The surface that the binder covers on this target, a DUF4431 domain-containing protein from Xenorhabdus, is made largely of loops, with contributions from strands and a helix. It mixes aromatic and aliphatic side chains with hydroxyl groups and several glutamates.

Target sequence: MLRKIAAVLFIAPVIACEANLSQNDQGQPEYYYEKPVNIKGTLVRELIGFPSLRPDDLFSVSSSDGDPEGLEPREFGVGAMQLVISEKDLWKKFESLKGKKAIVNCSLYHAVTIYHHTPVMCSVNSISPAKIK

Starting minibinder, 65 residues: DALEALLERLPGATLRRLGSYVFGLPPDSPSGVEALRAVVEEDPAQRARFLRAMRRQIRDFLASQ

Folding the sequences together gives this model.
Amino acid sequence: MLRKIAAVLFIAPVIACEANLSQNDQGQPEYYYEKPVNIKGTLVRELIGFPSLRPDDLFSVSSSDGDPEGLEPREFGVGAMQLVISEKDLWKKFESLKGKKAIVNCSLYHAVTIYHHTPVMCSVNSISPAKIK
Amino acid sequence: DALEALLERLPGATLRRLGSYVFGLPPDSPSGVEALRAVVEEDPAQRARFLRAMRRQIRDFLASQ
């Protein structure tokens, strides 16, 4: 009985130990337009008046389906997002936390019209204070 | 087209909320309805692109009524 059963080396590097974090080629987070995501940053009223989140870490965002219609192109190095705030209670939270660190749950989408002031928009699902434990 | 039919179908208050939602304007801003109508006045290809690009956001807004 010889060692002919030793065809075990099909996948020599069995190291699948990455942490399941999506990252771009710059080591920054990769988010997706289809999935709401928590983003930490500073809430700002931008100079021309729109509410904004400036993330602590730059990120990229893309379509998880490859964007076959060319509607939501991948964006890199996102450093500011106009916030879409549709509820009075969320407006109050934005105003109370303006200038401070916060965690915003965003539904991300790409700018479509001239009324969208940043390439990547955040439709706000929730706003929470960001605190040191 | 689908956007023009939507504008004809929705009550005025709902249109204001939709416009504010889609364009990131303060709640109940009349500018949101004006912006929606301006899209309707664009050429047909640009209207169609707008509807395809904003399809998810419009659907989610309408479902939350």

The structures and binding effects described here all come from computation, and none is an experimental observation. The binder meets the target with helix 2, the loop after it, and helices 3 and 4. Each step mutates the running best, initially the starting design, and is judged against it. Residues belong to the binder unless marked as the target's.

Step 1 is p.Gly24Phe/p.Pro27Phe/p.Gln57Ile. In the loop, Gly24 grazes target Gln82 and Val84 and Pro27 rests on target Trp91, while Gln57 in helix 4 lies against target Tyr109. The predicted effect is negative. The variant cannot be placed reliably on the target, perhaps because the loop has no room for two new rings.

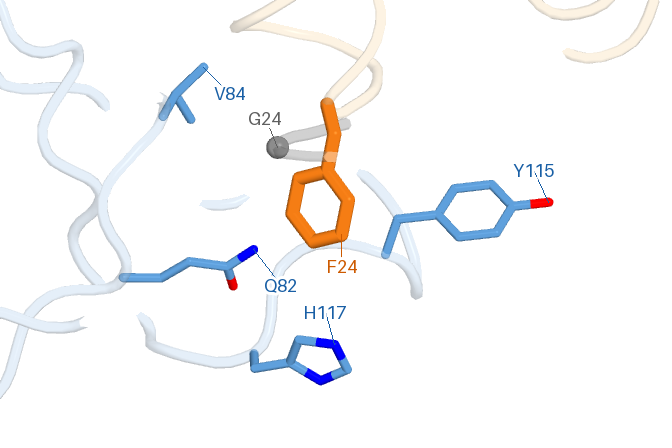
The p.Gly24Phe mutation, with the old residue in gray, the new one in orange and target Gln82, Val84, Tyr115 and His117 in blue. These views use one predicted model apiece and draw its polar contacts as dashes; a bond that most other predictions lack is treated as absent in the text.

Step 2 introduces p.Val22Leu/p.Val39Glu. The backbone of Val22, in helix 2, hydrogen-bonds to target His116, and Val39 in helix 3 has no lasting partner. The pair is predicted to be advantageous and is carried forward. Leu22 keeps the hydrogen bond, and Glu39 just reaches target Thr113. Such small changes in contact do not explain the gain.

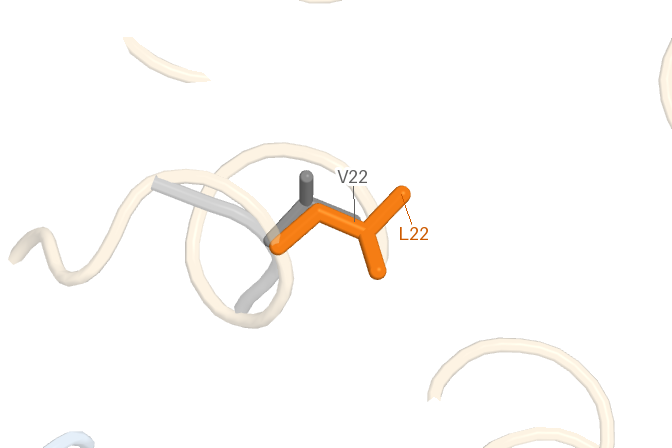
The p.Val22Leu site, with no target residue near enough to draw.

Step 3 combines p.Leu22Val/p.Phe23Tyr/p.Arg56Lys. Next to Leu22, Phe23 sits against target Thr113 and Tyr115. Arg56, in helix 4, touches target Tyr33, hydrogen-bonds to the backbone of target Tyr33 and Leu108, and forms a salt bridge with target Glu72. Predicted binding is greatly reduced, and no dependable pose emerges. Lysine may be unable to reproduce arginine's spread of hydrogen bonds, and the tyrosine hydroxyl may be costly to bury.

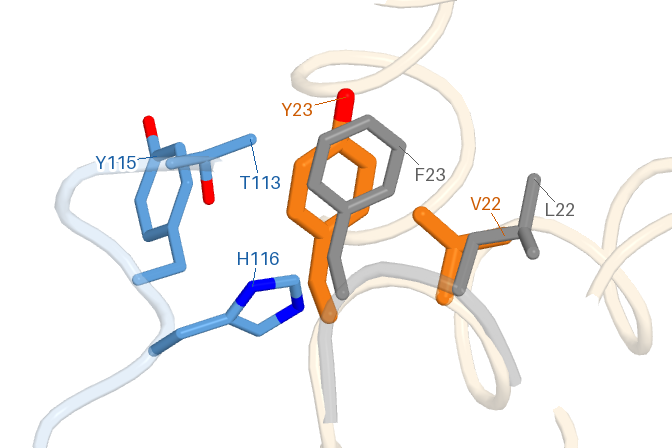
The p.Phe23Tyr and p.Leu22Val mutations beside target Thr113, Tyr115 and His116.

Step 4, p.Leu22Phe/p.Phe23Arg/p.Leu25Thr, changes the same two helix 2 residues along with Leu25, a loop residue that brushes target Ile85. The set is predicted to be severely damaging. The binder's position becomes uncertain, plausibly because a charged side chain replaces the ring that lay on target Thr113 and Tyr115.

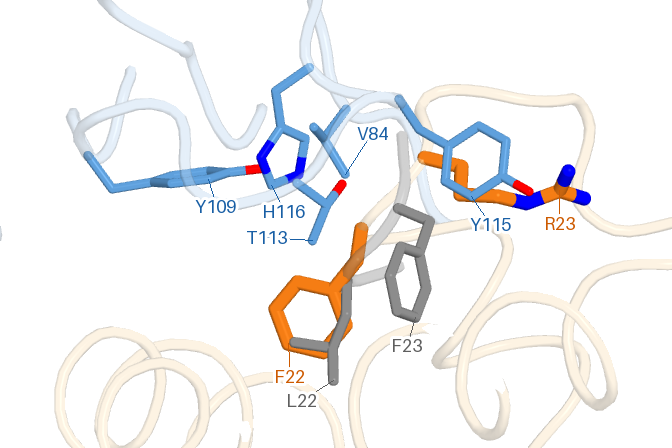
Target Val84, Tyr109, Thr113, Tyr115 and His116 around p.Phe23Arg and p.Leu22Phe.

Step 5 makes p.Leu22Ser/p.Ala53Leu/p.Gln57Phe. Leu22 bonds to target His116, while in helix 4 Ala53 touches target Val112 and Gln57 target Tyr109. These mutations are expected to hurt considerably. No clear docking arrangement remains, and one possibility is that the bulkier side chains hold helix 4 off the surface.

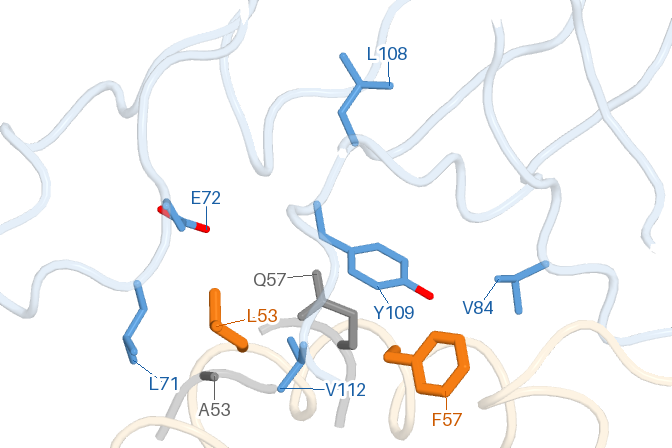
The p.Ala53Leu and p.Gln57Phe mutations with target Leu71, Glu72, Val84, Leu108, Tyr109 and Val112.

Step 6 tries p.Leu22Ser/p.Phe50Asn/p.Met54Ile. Besides Leu22, it alters the nonpolar face of helix 4, where Phe50 covers target Val112 and Thr113 and Met54 lies among target Tyr109, Val112 and His116. The combination is predicted to destabilize the complex greatly, leaving its geometry unresolved. Asparagine probably gives up hydrophobic contact, and branched isoleucine may fit less easily than flexible methionine.

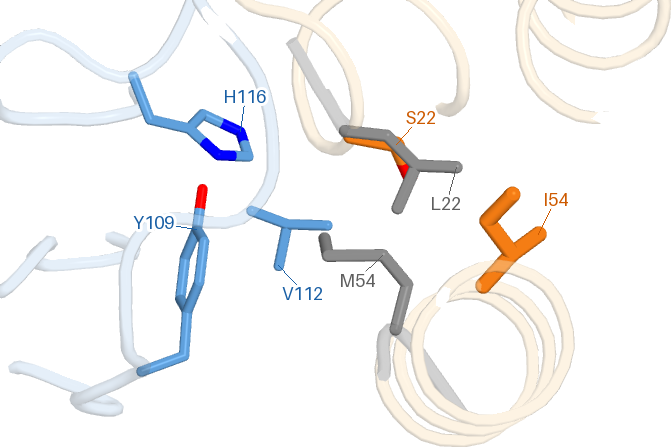
The p.Met54Ile and p.Leu22Ser mutations, laid onto the earlier design's pose, with target Tyr109, Val112 and His116.

In step 7, p.Leu22Arg/p.Leu25Met replaces the leucines that respectively bond to target His116 and skim target Ile85. The predicted effect is strongly negative, with no trustworthy placement. Neither leucine side chain makes much target contact, so they may matter instead for the binder's own shape.

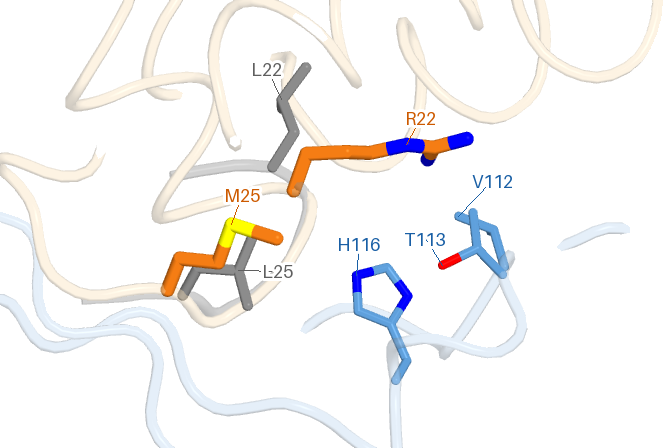
The p.Leu22Arg and p.Leu25Met mutations near target Val112, Thr113 and His116.

Step 8 is p.Tyr21Arg/p.Pro26Arg. Tyr21 in helix 2 leans on target Val84 and Ser86 and hydrogen-bonds to target Ser123, whereas Pro26 in the loop has no steady contact. Predicted binding is reduced. The variant finds no settled position, which could reflect the loss of either the aromatic ring or the proline's rigidity.

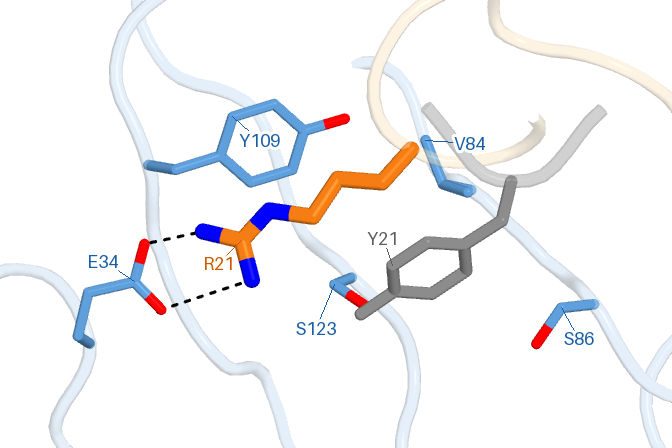
Target Glu34, Val84, Ser86, Tyr109 and Ser123 around p.Tyr21Arg.

Step 9 applies p.Tyr21His alone, replacing the same ring beside target Val84, Ser86 and Ser123. The mutation is predicted to stabilize the complex and joins the running best. His21 still touches target Val84, but its hydrogen bond goes to target Ser86 in place of Ser123. The gain belongs to this one mutation, and a likely reason is that the smaller ring puts a polar atom at a good distance from the serine.

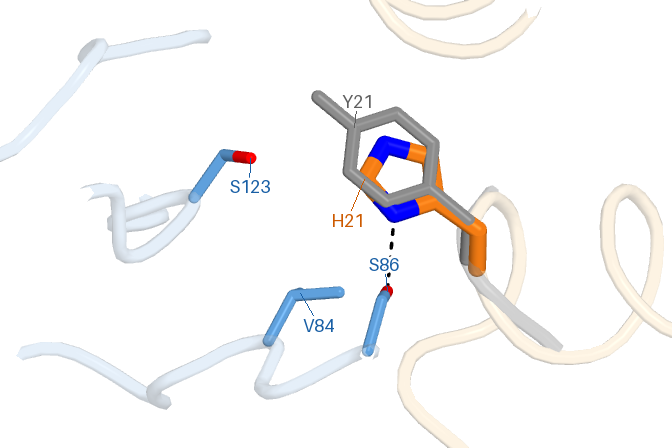
The p.Tyr21His mutation with target Val84, Ser86 and Ser123.

Step 10 introduces p.Leu22Val/p.Ala35Val. Leu22 has its backbone bond to target His116, and Ala35 in helix 3 meets target Tyr115. The pair is predicted to be highly damaging. Both contacts survive, yet His21 parts from target Val84 and Pro27 from target Trp91. Valine branches close to the backbone and, at either site, may shift how the binder sits.

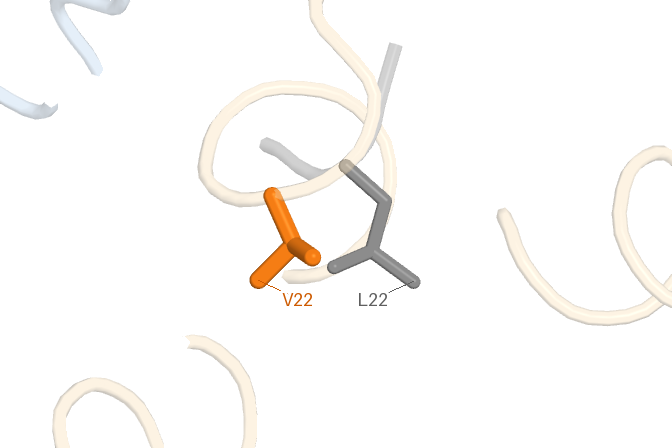
The p.Leu22Val site, with no target residue within drawing distance.

Step 11 makes p.His21Phe/p.Pro26Ile. His21 engages target Val84 and Ser86, and Pro26 now lightly touches target Trp91. Predicted binding is sharply reduced, and the pose is in doubt. Phenylalanine cannot make histidine's side-chain hydrogen bond, which may be part of the cost, although the proline is lost too.

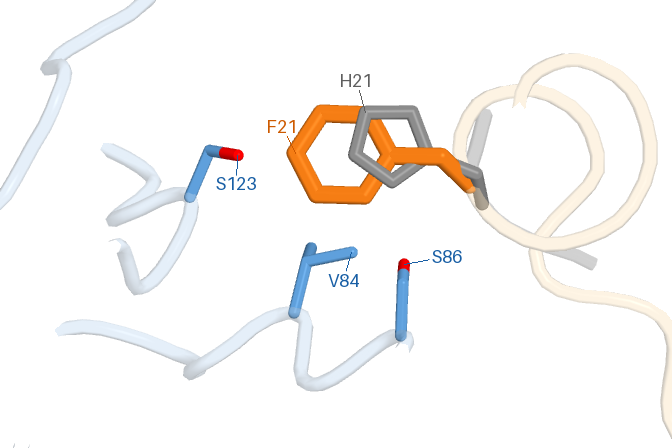
The p.His21Phe mutation, superimposed on the earlier design's pose, with target Val84, Ser86 and Ser123.

Step 12 tries p.Leu25Phe/p.Arg56Gln. Leu25 grazes target Ile85, while Arg56 lies on target Tyr33, bonds to its backbone and pairs with target Glu72. The change is expected to hurt. Phe25 reaches target Tyr115, Gln56 target Glu34 and Ala53 target Leu71. However, the salt bridge is gone, as are the contacts of His21 with target Val84 and Pro27 with target Trp91. The new packing apparently does not repay these losses.

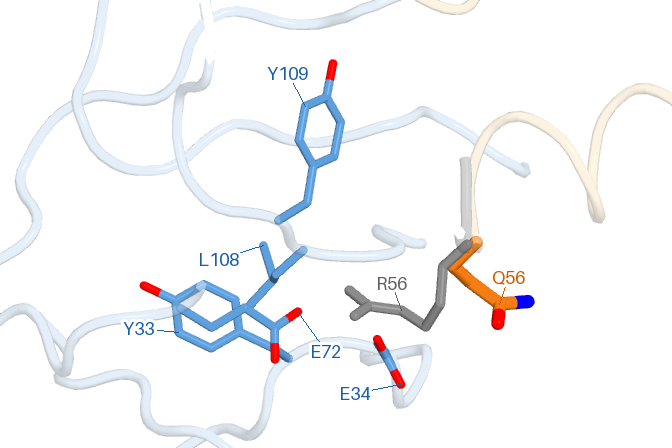
Target Tyr33, Glu34, Glu72, Leu108 and Tyr109 around p.Arg56Gln.

Step 13 combines p.Pro27Leu/p.Glu42Leu/p.Gln57Arg. Pro27 rests against target Ser86 and Trp91, Gln57 against target Tyr109, and Glu42, in a loop, has no regular partner. Predicted binding is improved, and all three are kept. Leu27 spreads across target Ser86, Glu87, Lys88 and Trp91. Arg57 retains target Tyr109 and adds a salt bridge to target Glu34, while Leu42 stays out of contact. Elsewhere, Ala53 gains target Leu71, Arg56 moves from target Tyr33 to Glu34, and His21 leaves target Val84. Broader loop packing and the new charge pair are both plausible causes.

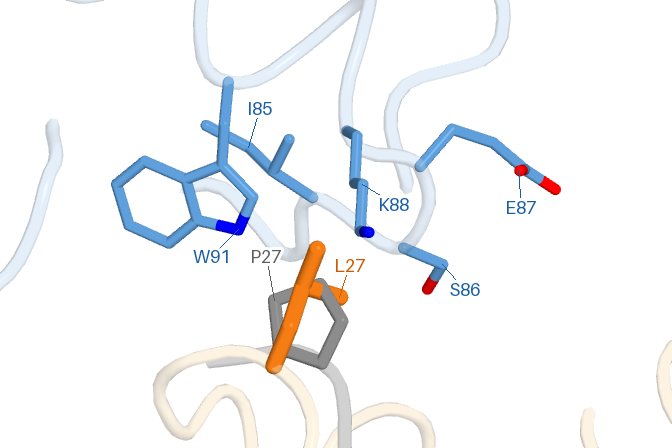
The p.Pro27Leu mutation with target Ile85, Ser86, Glu87, Lys88 and Trp91.

Step 14 is p.Ser20Ala/p.Ala35Met. Ser20 in helix 2 only skims target Val84, and Ala35 touches target Tyr115. The predicted effect is positive, making this the running best. Both positions keep their partners, and hydrogen bonds appear from the Phe23 backbone to target Gln82 and from Glu39 to target Thr113. Methionine may adapt to the tyrosine ring more readily than valine, and alanine may steady its helix, but their shares cannot be separated.

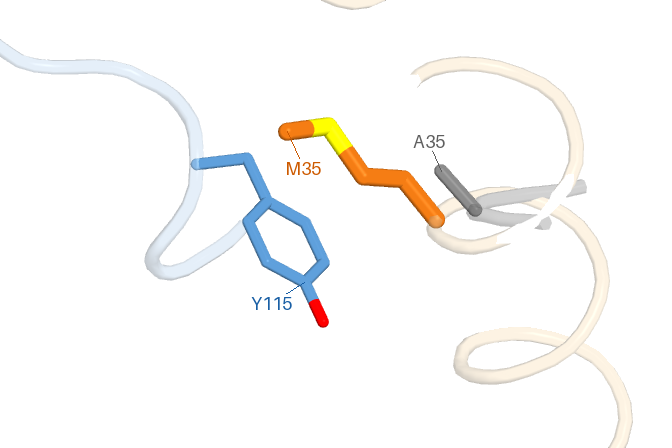
The p.Ala35Met mutation beside target Tyr115.

Step 15 introduces p.His21Arg/p.Pro26Ser/p.Ser31Arg. His21 hydrogen-bonds to target Ser86, Pro26 brushes target Trp91, and Ser31 in helix 3 makes no lasting contact. Together they are predicted to destabilize the complex severely. No reliable pose is found, possibly because arginine fits the histidine site poorly and serine loosens the loop.

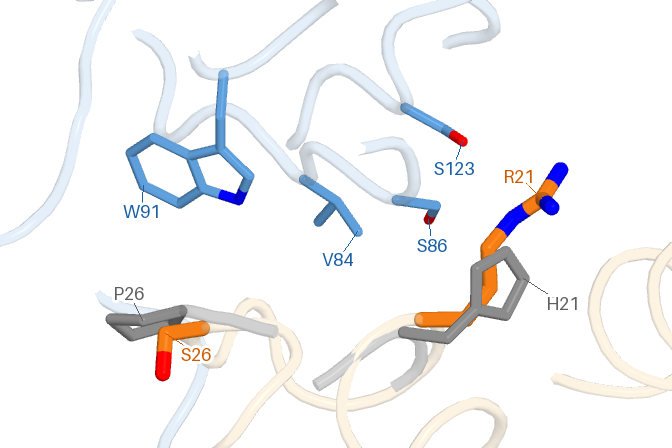
Target Val84, Ser86, Trp91 and Ser123 around p.His21Arg and p.Pro26Ser.

Step 16 makes p.Leu25Arg/p.Glu41Ser. Leu25 has glancing contact with target Ile85 and Trp91, and Glu41 in helix 3 has no steady partner. The pair is expected to hurt badly. Arg25 only grazes target Trp91 and His117, and both Phe23 and Glu39 lose hold of target Thr113. The harm thus seems indirect, passed on through neighbouring residues.

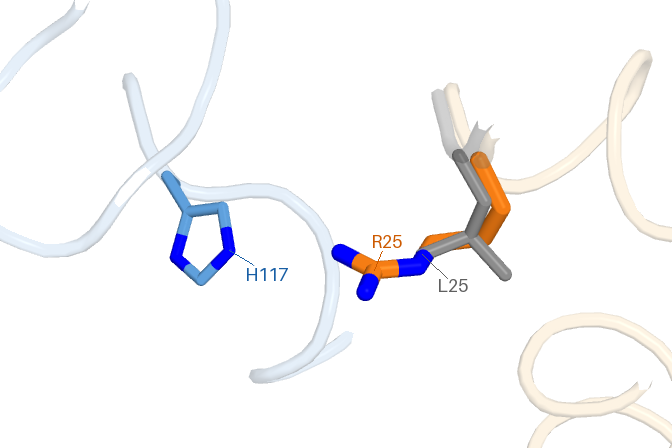
The p.Leu25Arg mutation near target His117.

Step 17 tries p.Ala13Ser/p.His21Arg/p.Pro26Ser. Ala13 in helix 2 has no regular target contact, while His21 bonds to target Ser86 and Pro26 borders target Trp91. Predicted binding is much reduced, with the binder's placement unclear. The two mutations shared with step 15 are the likeliest cause.

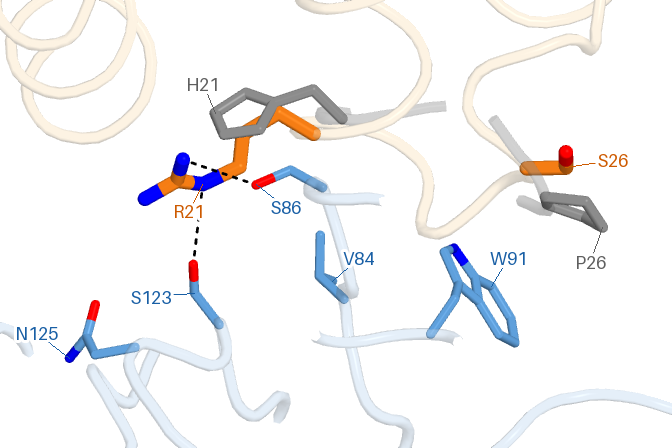
The p.His21Arg and p.Pro26Ser mutations with target Val84, Ser86, Trp91, Ser123 and Asn125.

Step 18, p.His21Arg/p.Leu25Arg, replaces the histidine at target Ser86 and the leucine near target Ile85 and Trp91. Its predicted effect is strongly negative. Arg21 both touches and hydrogen-bonds to target Ser86, and Arg25 skims target Trp91, so the contacts offer little explanation for so large a loss.

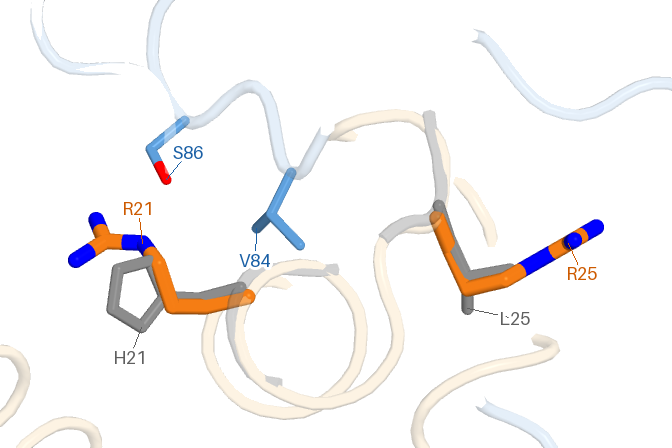
The p.His21Arg and p.Leu25Arg mutations beside target Val84 and Ser86.

The best design overall comes from step 14 and carries p.Ser20Ala/p.Tyr21His/p.Val22Leu/p.Pro27Leu/p.Ala35Met/p.Val39Glu/p.Glu42Leu/p.Gln57Arg. Its predicted binding is greatly improved over the start, and its interface is modelled with confidence.

Final sequence: DALEALLERLPGATLRRLGAHLFGLPLDSPSGVEMLRAEVELDPAQRARFLRAMRRRIRDFLASQ

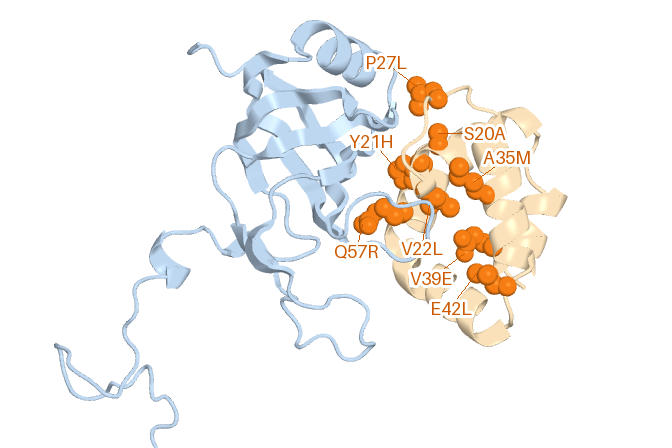
The final complex, with the target in pale blue, the binder in pale orange and side chains that differ from the start as orange spheres.

Against this target, the predictions favor a nonpolar centre bordered by hydrogen bonds and salt bridges. Phe23 and Met35 cover target Tyr115, and Phe23 and Phe50 meet target Thr113, which also bonds to Glu39. Phe50, a small Ala53 and a flexible Met54 gather around target Val112. On helix 4, arginines suit the acidic surroundings: Arg55 pairs with target Glu69, Arg56 and Arg57 pair with target Glu34, and Arg49 bonds to the backbone of target Gly70. In helix 2 and its loop, the preference is for histidine at 21 to bond with target Ser86, leucine at 22, whose backbone holds target His116, and leucine at 27 against target Trp91.

The predictions disfavor designs with arginine at 21, more polar replacements for Phe23 or Phe50, added bulk at 53, a hydrophobic residue at 57, or loss of Arg56. They also favor keeping Leu22, Leu25 and Pro26, although these side chains touch the target little. Each of these cautions rests on mutations made in combination, so they are firmest where the pattern recurs, as with arginine at 21 and the replacement of Leu22 or Leu25.